# Mutating a nanobody against a Maribacter sorting-domain protein

The target is the Por secretion system C-terminal sorting domain-containing protein from Maribacter ulvicola.

Target sequence: MLFMVVSVGLYAQDTIHINNLPNDEISGFKLYPNPVIADIVYVTSQHNTLKEVKIYNVFGELVLNEKLTAKAMNISKLSPGVYVVQVTEQGKSITRKLVVK

Starting nanobody, numbered sequentially: QVQLVESGGGLVQPGGSLRLSCVASGFTSNNESINWFRQAPGKEREFVAGVNILIDLTYYADSVKGRFTVSRDDAKNTVYLQMNSLKPEDTGVYYCKRRLFFSNFGLWGQGTQVTVSS

Co-folded model of the target and the binder:
């Protein structure tokens, strides 16, 4: 007598999940100040090596892409608003919300 | 088989309300932005309202702020646009666009007509 086992395998299929990048994997990561009022934001980590900083608007469009060797990043070209910041350091990535006032 | 289908458009008098739906099928992500745009005849497509799922943020064009509300039902993979206090200026074809962060993947629906006239 077959009971409830037959349908177990169907619930995990048919949906494409697209996620190409890891999150929250950079030790000691800080992005400050946040909110930022001036034209400068600091992007730091435990090791402070070369970082690729990508900033996206809320629509997912890339609006700033910079290879950062210093801690300070000039954001004067960003209008006030909310942004998504993705930072990659030594193959590890982290994502943060940035509020520009 | 990935698609977006907008629905809920129609003819309404000024001051009325409509609720638009944008249903996605064959596709889900927690790294996306879902946005409503509209296009009136002879004009360019303009942003109306949207939601960024990655940072859990809703946002609105100045022309609709306070009148339109974006909401979502994750179980149905659906985003809604509640349109209140409609004006003739809100007339147009409303499109839903879904875009994934960190990729070039984006998808438009076919649109739903909204007509506000007395």
């Amino acid at each position: 007598m077959l009971f409830m086992v037959v349908s177990v395998g169907l619930y995990a299929q048919d949906t494409i999940h697209i996620n190409n990048l890891p999150n929250d994997e950079i030790s000691g990561f800080k992005l400050y100040p946040n909110p930022v009022i001036a034209d400068i934001v600091y992007v730091t980590s435990q090791h402070n090596t070369l970082k690729e900083v990508k900033i996206y608007n809320v629509f997912g469009e890339l609006v700033l892409n910079e290879k950062l060797t210093a801690k300070a990043m000039n954001i004067s070209k960003l209008s006030p608003g909310v942004y998504v910041v993705q930072v990659t350091e030594q193959g590890k990535s982290i994502t943060r919300k940035l509020v520009v006032k | 088989q990935v698609q977006l289908v907008e629905s809920g458009g129609g003819l309404v008098q000024p001051g009325g309300s409509l609720r638009l739906s944008c249903v996605a099928s064959g596709f889900t992500s927690n790294n996306e932005s879902i946005n409503w745009f509209r296009q009136a005849p002879g004009k360019e497509r303009e942003f109306v309202a949207g939601v960024n799922i990655l940072i859990d943020l809703t946002y609105y064009a100045d022309s609709v702020k306070g009148r339109f509300t974006v909401s979502r039902d994750d179980a149905k993979n659906t985003v809604y646009l509640q349109m209140n206090s409609l004006k003739p200026e809100d007339t147009g074809v409303y499109y839903c666009k879904r875009r994934l962060f960190f990729s070039n993947f984006g998808l438009w629906g076919q649109g739903t007509q909204v007509t506000v006239s007395s």

All structures here are computed rather than measured, so every effect on binding is a prediction.

## Step 1

Problem: The binder's Ser29 (CDR1) grazes target His17, and its Asn52 (CDR2) hydrogen-bonds to the backbone of target Val58. What do S29Y and N52M do?

Solution: They bring a large predicted loss, with no reliable pose. Methionine cannot replace the asparagine's hydrogen bond, which may contribute.

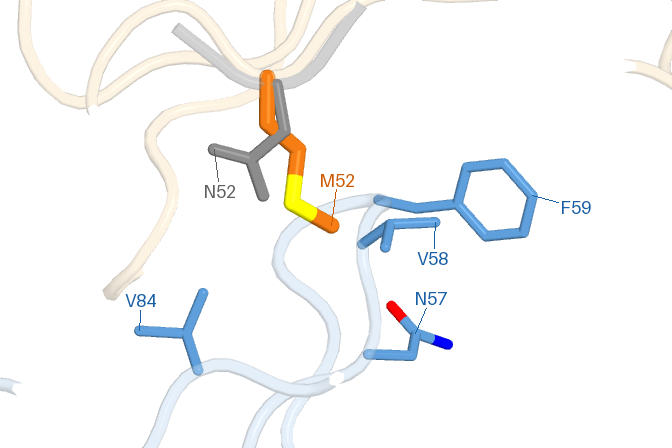
N52M beside target Val58 and Phe59, with the old side chain gray, the new one orange and target residues blue. In every panel, a dashed line is a polar contact in that particular model; some don't hold up in repeat predictions, and the text doesn't count them.

## Step 2

Problem: Binder Asn30 brushes target His17, Leu54 (CDR2) brushes Val84 and Thr95, and Leu100 (CDR3) has no steady partner. How do N30S, L54A and L100I fare?

Solution: The variant ranks worse and cannot be placed confidently. Such faint original contacts do not explain why.

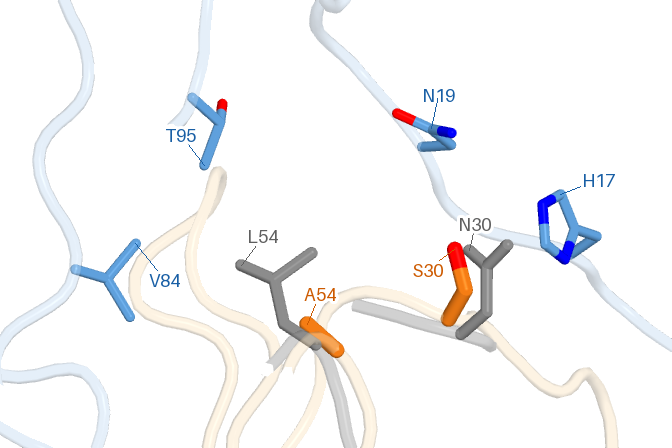
N30S and L54A near target His17, Val84 and Thr95.

## Step 3

Problem: G26M and N52L accompany L100I. Binder Gly26 skims target Asp14, while Asn52 bonds to Val58. What follows?

Solution: A weaker binder is expected, and its pose is uncertain. Both hydrophobic replacements of Asn52 have now accompanied losses, suggesting that its polar amide matters.

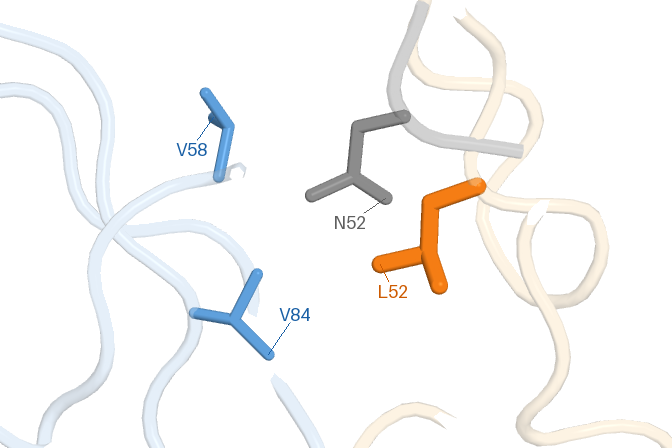
N52L beside target Val58 and Val84.

## Step 4

Problem: Binder Leu57 (CDR2) rests against target Val82, and Phe102 (CDR3) against Tyr56 and Gln86. Do L57M and F102I help or hurt?

Solution: The pair is predicted to be very harmful, leaving no dependable pose. Isoleucine may fail to cover the surface that the flat ring covers.

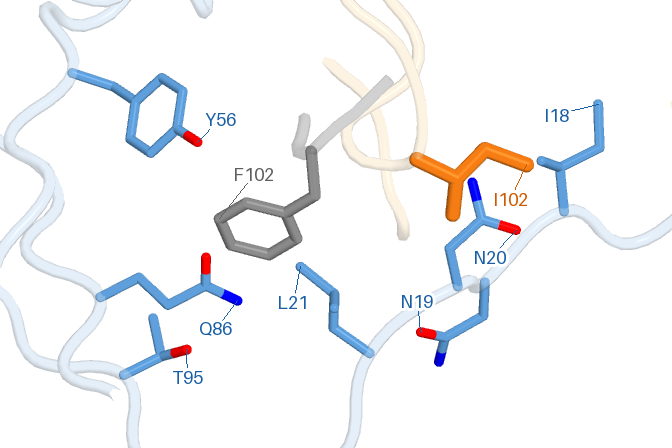
F102I near target Asn20, Tyr56 and Gln86.

## Step 5

Problem: Binder Phe27 lightly touches target Thr15, as Leu54 does Val84 and Thr95. What comes of F27K and L54S?

Solution: The design ranks far worse, with its placement unresolved. Making two hydrophobic side chains polar may be costly, though their marginal contacts reveal little.

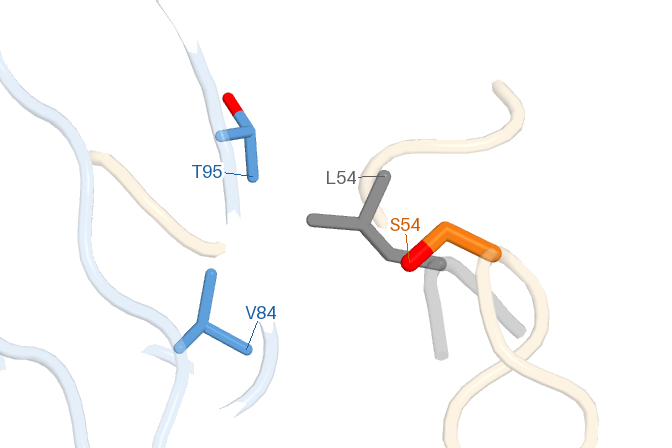
L54S beside target Val84 and Thr95.

## Step 6

Problem: F27Y, S33K and N35D all alter CDR1. Binder Phe27 grazes target Thr15, Ser33 and Asn35 lie against Phe59, and Ser33 also bonds to Val58's backbone. What is the effect?

Solution: The predicted loss is large, and no clear pose emerges. Charges probably suit the hydrophobic Phe59 ring poorly. The starting design remains the incumbent, the best so far.

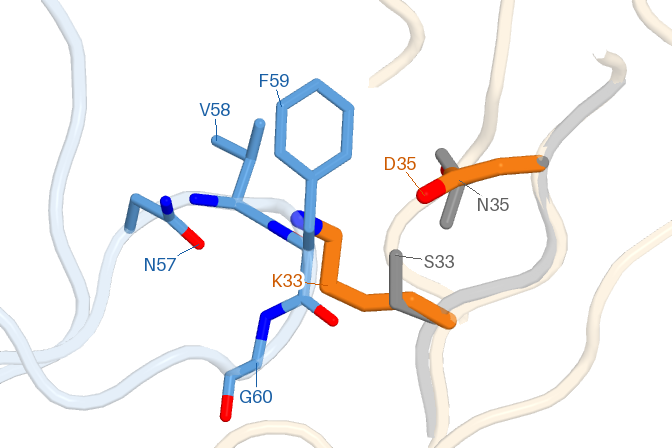
S33K and N35D beside target Val58, Phe59 and Gly60.

## Step 7

Problem: Binder Phe101 (CDR3) contacts target Tyr56, Gly60 and Val84, while Leu54 and Leu100 touch little. How do L54A, L100I and F101I compare with the incumbent?

Solution: They give a large predicted gain, and all three are carried forward. Ile101 keeps Tyr56 and Gly60, Ile100 reaches target Ile18, and Ala54 has no steady contact. In CDR1, Gly26 and Thr28 gain backbone-to-backbone hydrogen bonds with target Ile16 and Ile18 respectively, and Thr28 gains a bond to His17.

A reshaped CDR3 may let this target loop settle along CDR1. Step 2 shares L54A and L100I, so the difference lies in adding F101I, keeping Asn30, or both.

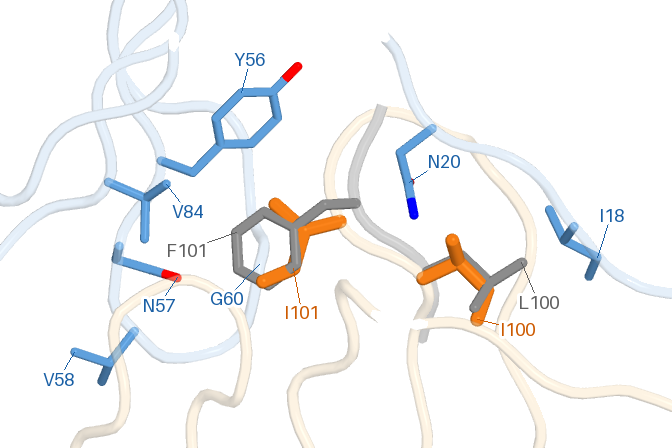
F101I and L100I among target Ile18, Tyr56, Gly60 and Val84.

## Step 8

Problem: Binder Phe27 now nestles against target Ile16 and Ile18. Arg99 (CDR3) touches target Gly60 and bonds to its backbone. What do F27L and R99S change?

Solution: This is expected to be a much weaker binder. The pose moves, Leu27 disengages, Ser99 only brushes target Phe59, and CDR1 loses bonds to Ile16 and His17. The Phe27 ring may help hold that pairing together.

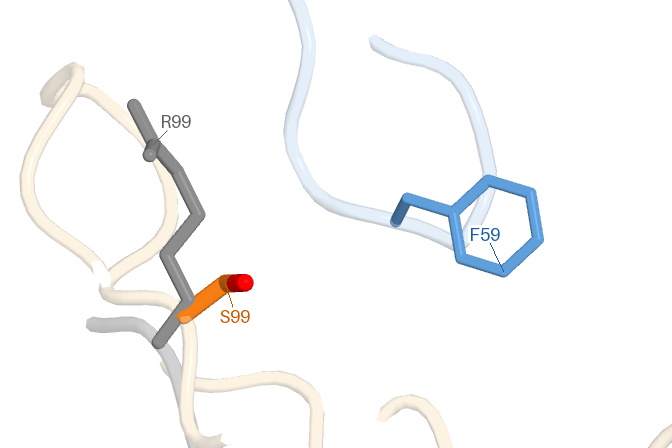
R99S beside target Phe59.

## Step 9

Problem: Binder Gly26 pairs with the backbone of target Ile16, and Phe102 contacts Asn20, Tyr56, Val84 and Gln86. How do G26R and F102Y rank?

Solution: They rank far worse, without a trustworthy pose. The pairing may need glycine's flexibility, or the added hydroxyl may fit poorly.

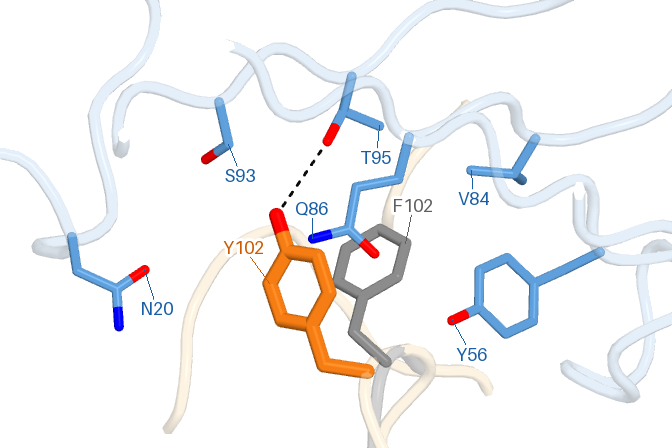
F102Y among target Asn20, Tyr56, Val84 and Gln86.

## Step 10

Problem: Binder Ser29 skims target Ile18 and Asn20, Asn31 skims Asn20, and Phe102 covers the patch around Tyr56. What results from S29M, N31T and F102L?

Solution: A large predicted loss results, and the binding geometry is uncertain. As in step 4, an aliphatic side chain may be a poor substitute for the ring.

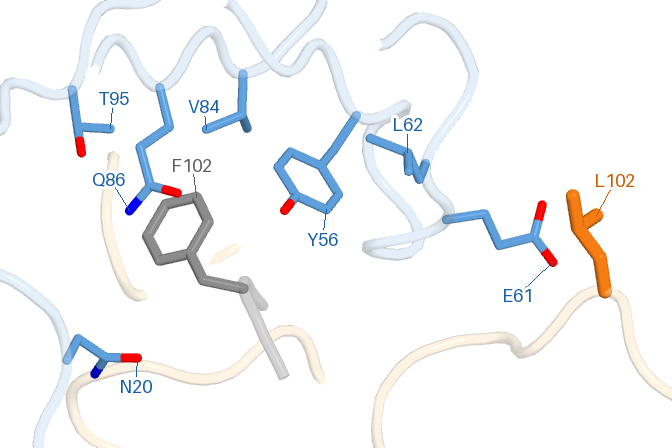
F102L near target Tyr56, Val84 and Gln86.

## Step 11

Problem: Binder Leu57 leans on target Val82, and Arg99 bonds to Gly60's backbone. What happens with L57Y and R99V?

Solution: The variant is expected to be a stronger binder and becomes the incumbent. Tyr57 spans target Val58 and Val82, while Val99 merely grazes Phe59 and Gly60. Broader aromatic packing may outweigh the lost hydrogen bond, but neither mutation is tested alone.

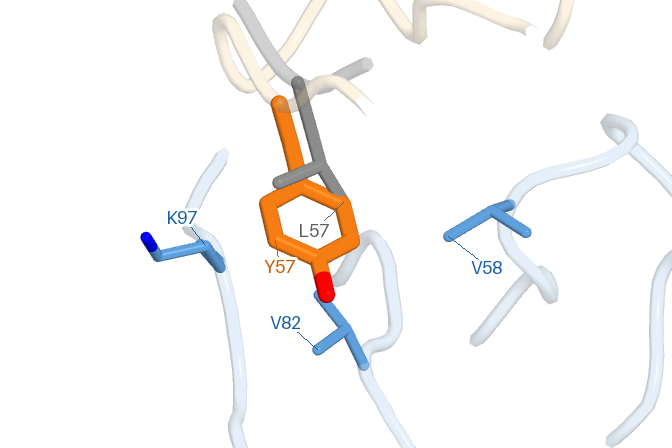
L57Y beside target Val58, Val82 and Lys97.

## Step 12

Problem: Binder Asn31 now bonds to the backbone of target Asn19, Val99 grazes Phe59 and Gly60, and Ile100 sits against Ile18 and Asn19. Are N31R, V99T and I100L helpful or harmful?

Solution: Together they are predicted to be harmful. Arg31 bonds to target Asn23 instead, Thr99 brushes Phe59, Leu100 loses steady contact, and binder Thr28 leaves Thr15. Leucine at 100 is also idle in the starting design, so isoleucine's branching probably fits better.

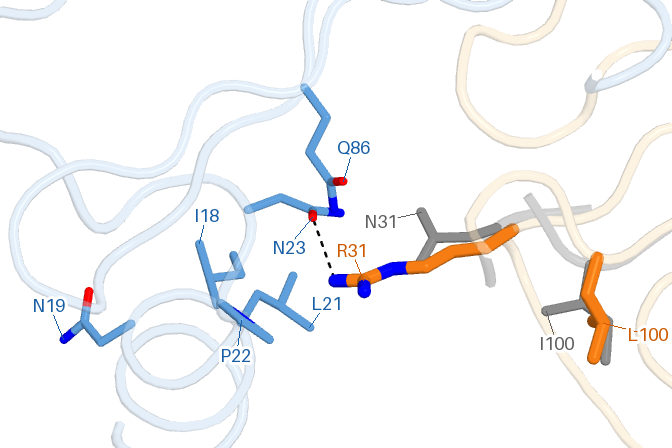
N31R and I100L near target Ile18, Asn19 and Asn23.

## Step 13

Problem: Binder Gly26 pairs with target Ile16. Ile101 meets target Tyr56 and Gly60, and its backbone bonds to Asn19. What do G26M and I101V do?

Solution: They cause a large predicted loss. Val101 retains the packing but not the bond, Met26 disengages, and the pose shifts, costing Thr28 contacts with target Thr15, Ile16 and His17. Either mutation could be unsettling CDR1.

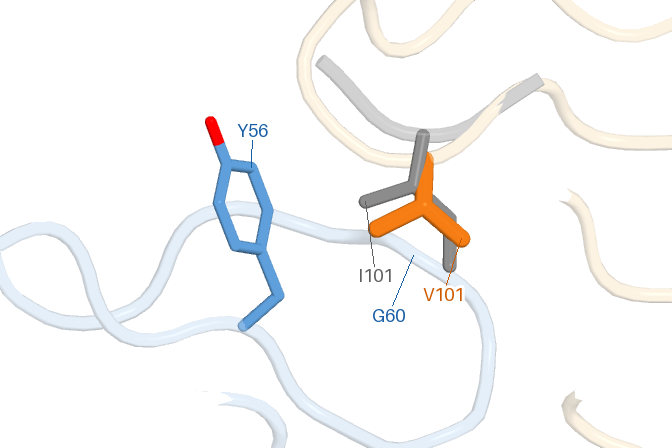
I101V beside target Tyr56 and Gly60.

## Step 14

Problem: Binder Gly26 and Asn31 bond to the target backbone at Ile16 and Asn19, while Ile55 (CDR2) presses against Val84 and Lys97. How do G26N, N31L and I55A fare?

Solution: A far weaker binder is expected, with no convincing pose. Leucine lacks a hydrogen-bonding side chain and alanine offers less surface, so several contacts may suffer at once.

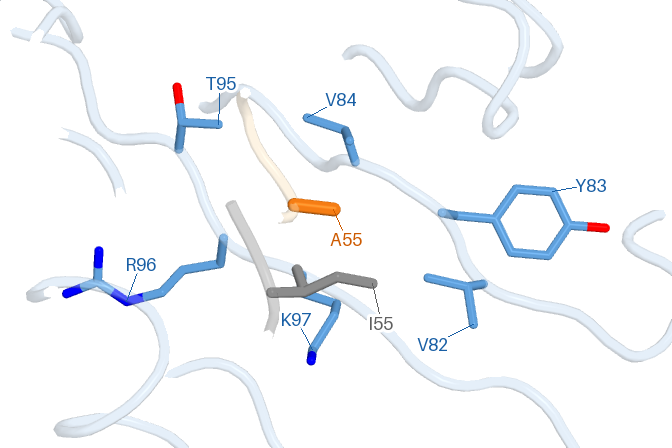
I55A near target Val82, Val84 and Lys97.

## Step 15

Problem: Binder Thr28 touches target Thr15 and bonds to Ile16, His17 and Ile18. Phe102 contacts target Asn19, Tyr56, Val84 and Gln86. What follows T28L and F102Y?

Solution: The pair ranks far worse. Tyr102 bonds to Gln86 but loses its other partners, and Leu28 comes away. The binder shifts, breaking bonds made by Gly26, Ser29 and Ser33. The new hydrogen bond apparently cannot repay that network.

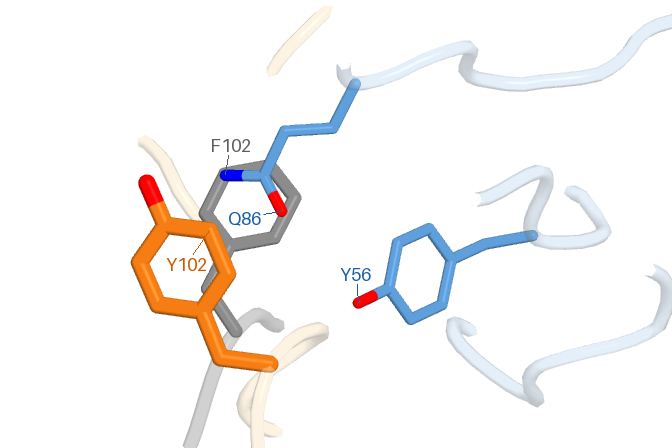
F102Y beside target Tyr56 and Gln86.

## Step 16

Problem: Binder Phe27 lies against target Ile18, and Ile101 engages Asn19, Tyr56 and Gly60. What is the effect of F27Y and I101V?

Solution: These conservative mutations are predicted to be very harmful. Tyr27 loses contact, Val101 again keeps its packing without the Asn19 bond, and the displaced binder stops pairing with target Ile16. The resemblance to step 13 implicates I101V without isolating it.

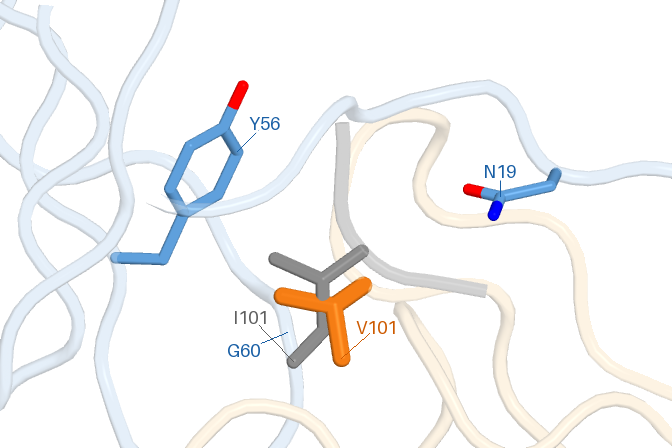
I101V among target Asn19, Tyr56 and Gly60.

## What this target wants

The best design comes from step 11. It carries L54A, L57Y, R99V, L100I and F101I, ranks far better than the start, and has a confidently predicted interface.

Final sequence: QVQLVESGGGLVQPGGSLRLSCVASGFTSNNESINWFRQAPGKEREFVAGVNIAIDYTYYADSVKGRFTVSRDDAKNTVYLQMNSLKPEDTGVYYCKRVIIFSNFGLWGQGTQVTVSS

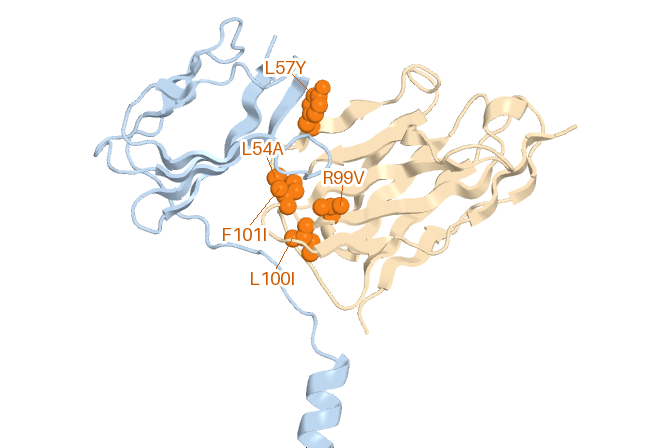
The final complex, with the target pale blue, the binder pale orange and mutated side chains as orange spheres.

The predictions favor a binder that holds two target loops. Along Thr15 to Asn19, they favor flexible Gly26 and small, polar Thr28 for backbone pairing, polar Ser29 and Asn31 for further hydrogen bonds, and hydrophobic Phe27 and Ile100 against target Ile18.

At the second loop, the binder's Ser33, Asn52 and Tyr59 supply hydrogen bonds to Val58's backbone, while Asn35 and Phe47 help enclose target Phe59. The neighboring strands suit hydrophobic and aromatic binder side chains: Ile55 on Val84, Tyr57 on Val82, and Ile101 and Phe102 on Tyr56.

The predictions disfavor charges at binder positions 33 and 35, hydrophobic replacements for Asn52, shortening Ile55 or Ile101, and substitutions at Gly26, Phe27, Thr28 or Phe102. Because every step combines mutations, each of these preferences is an inference.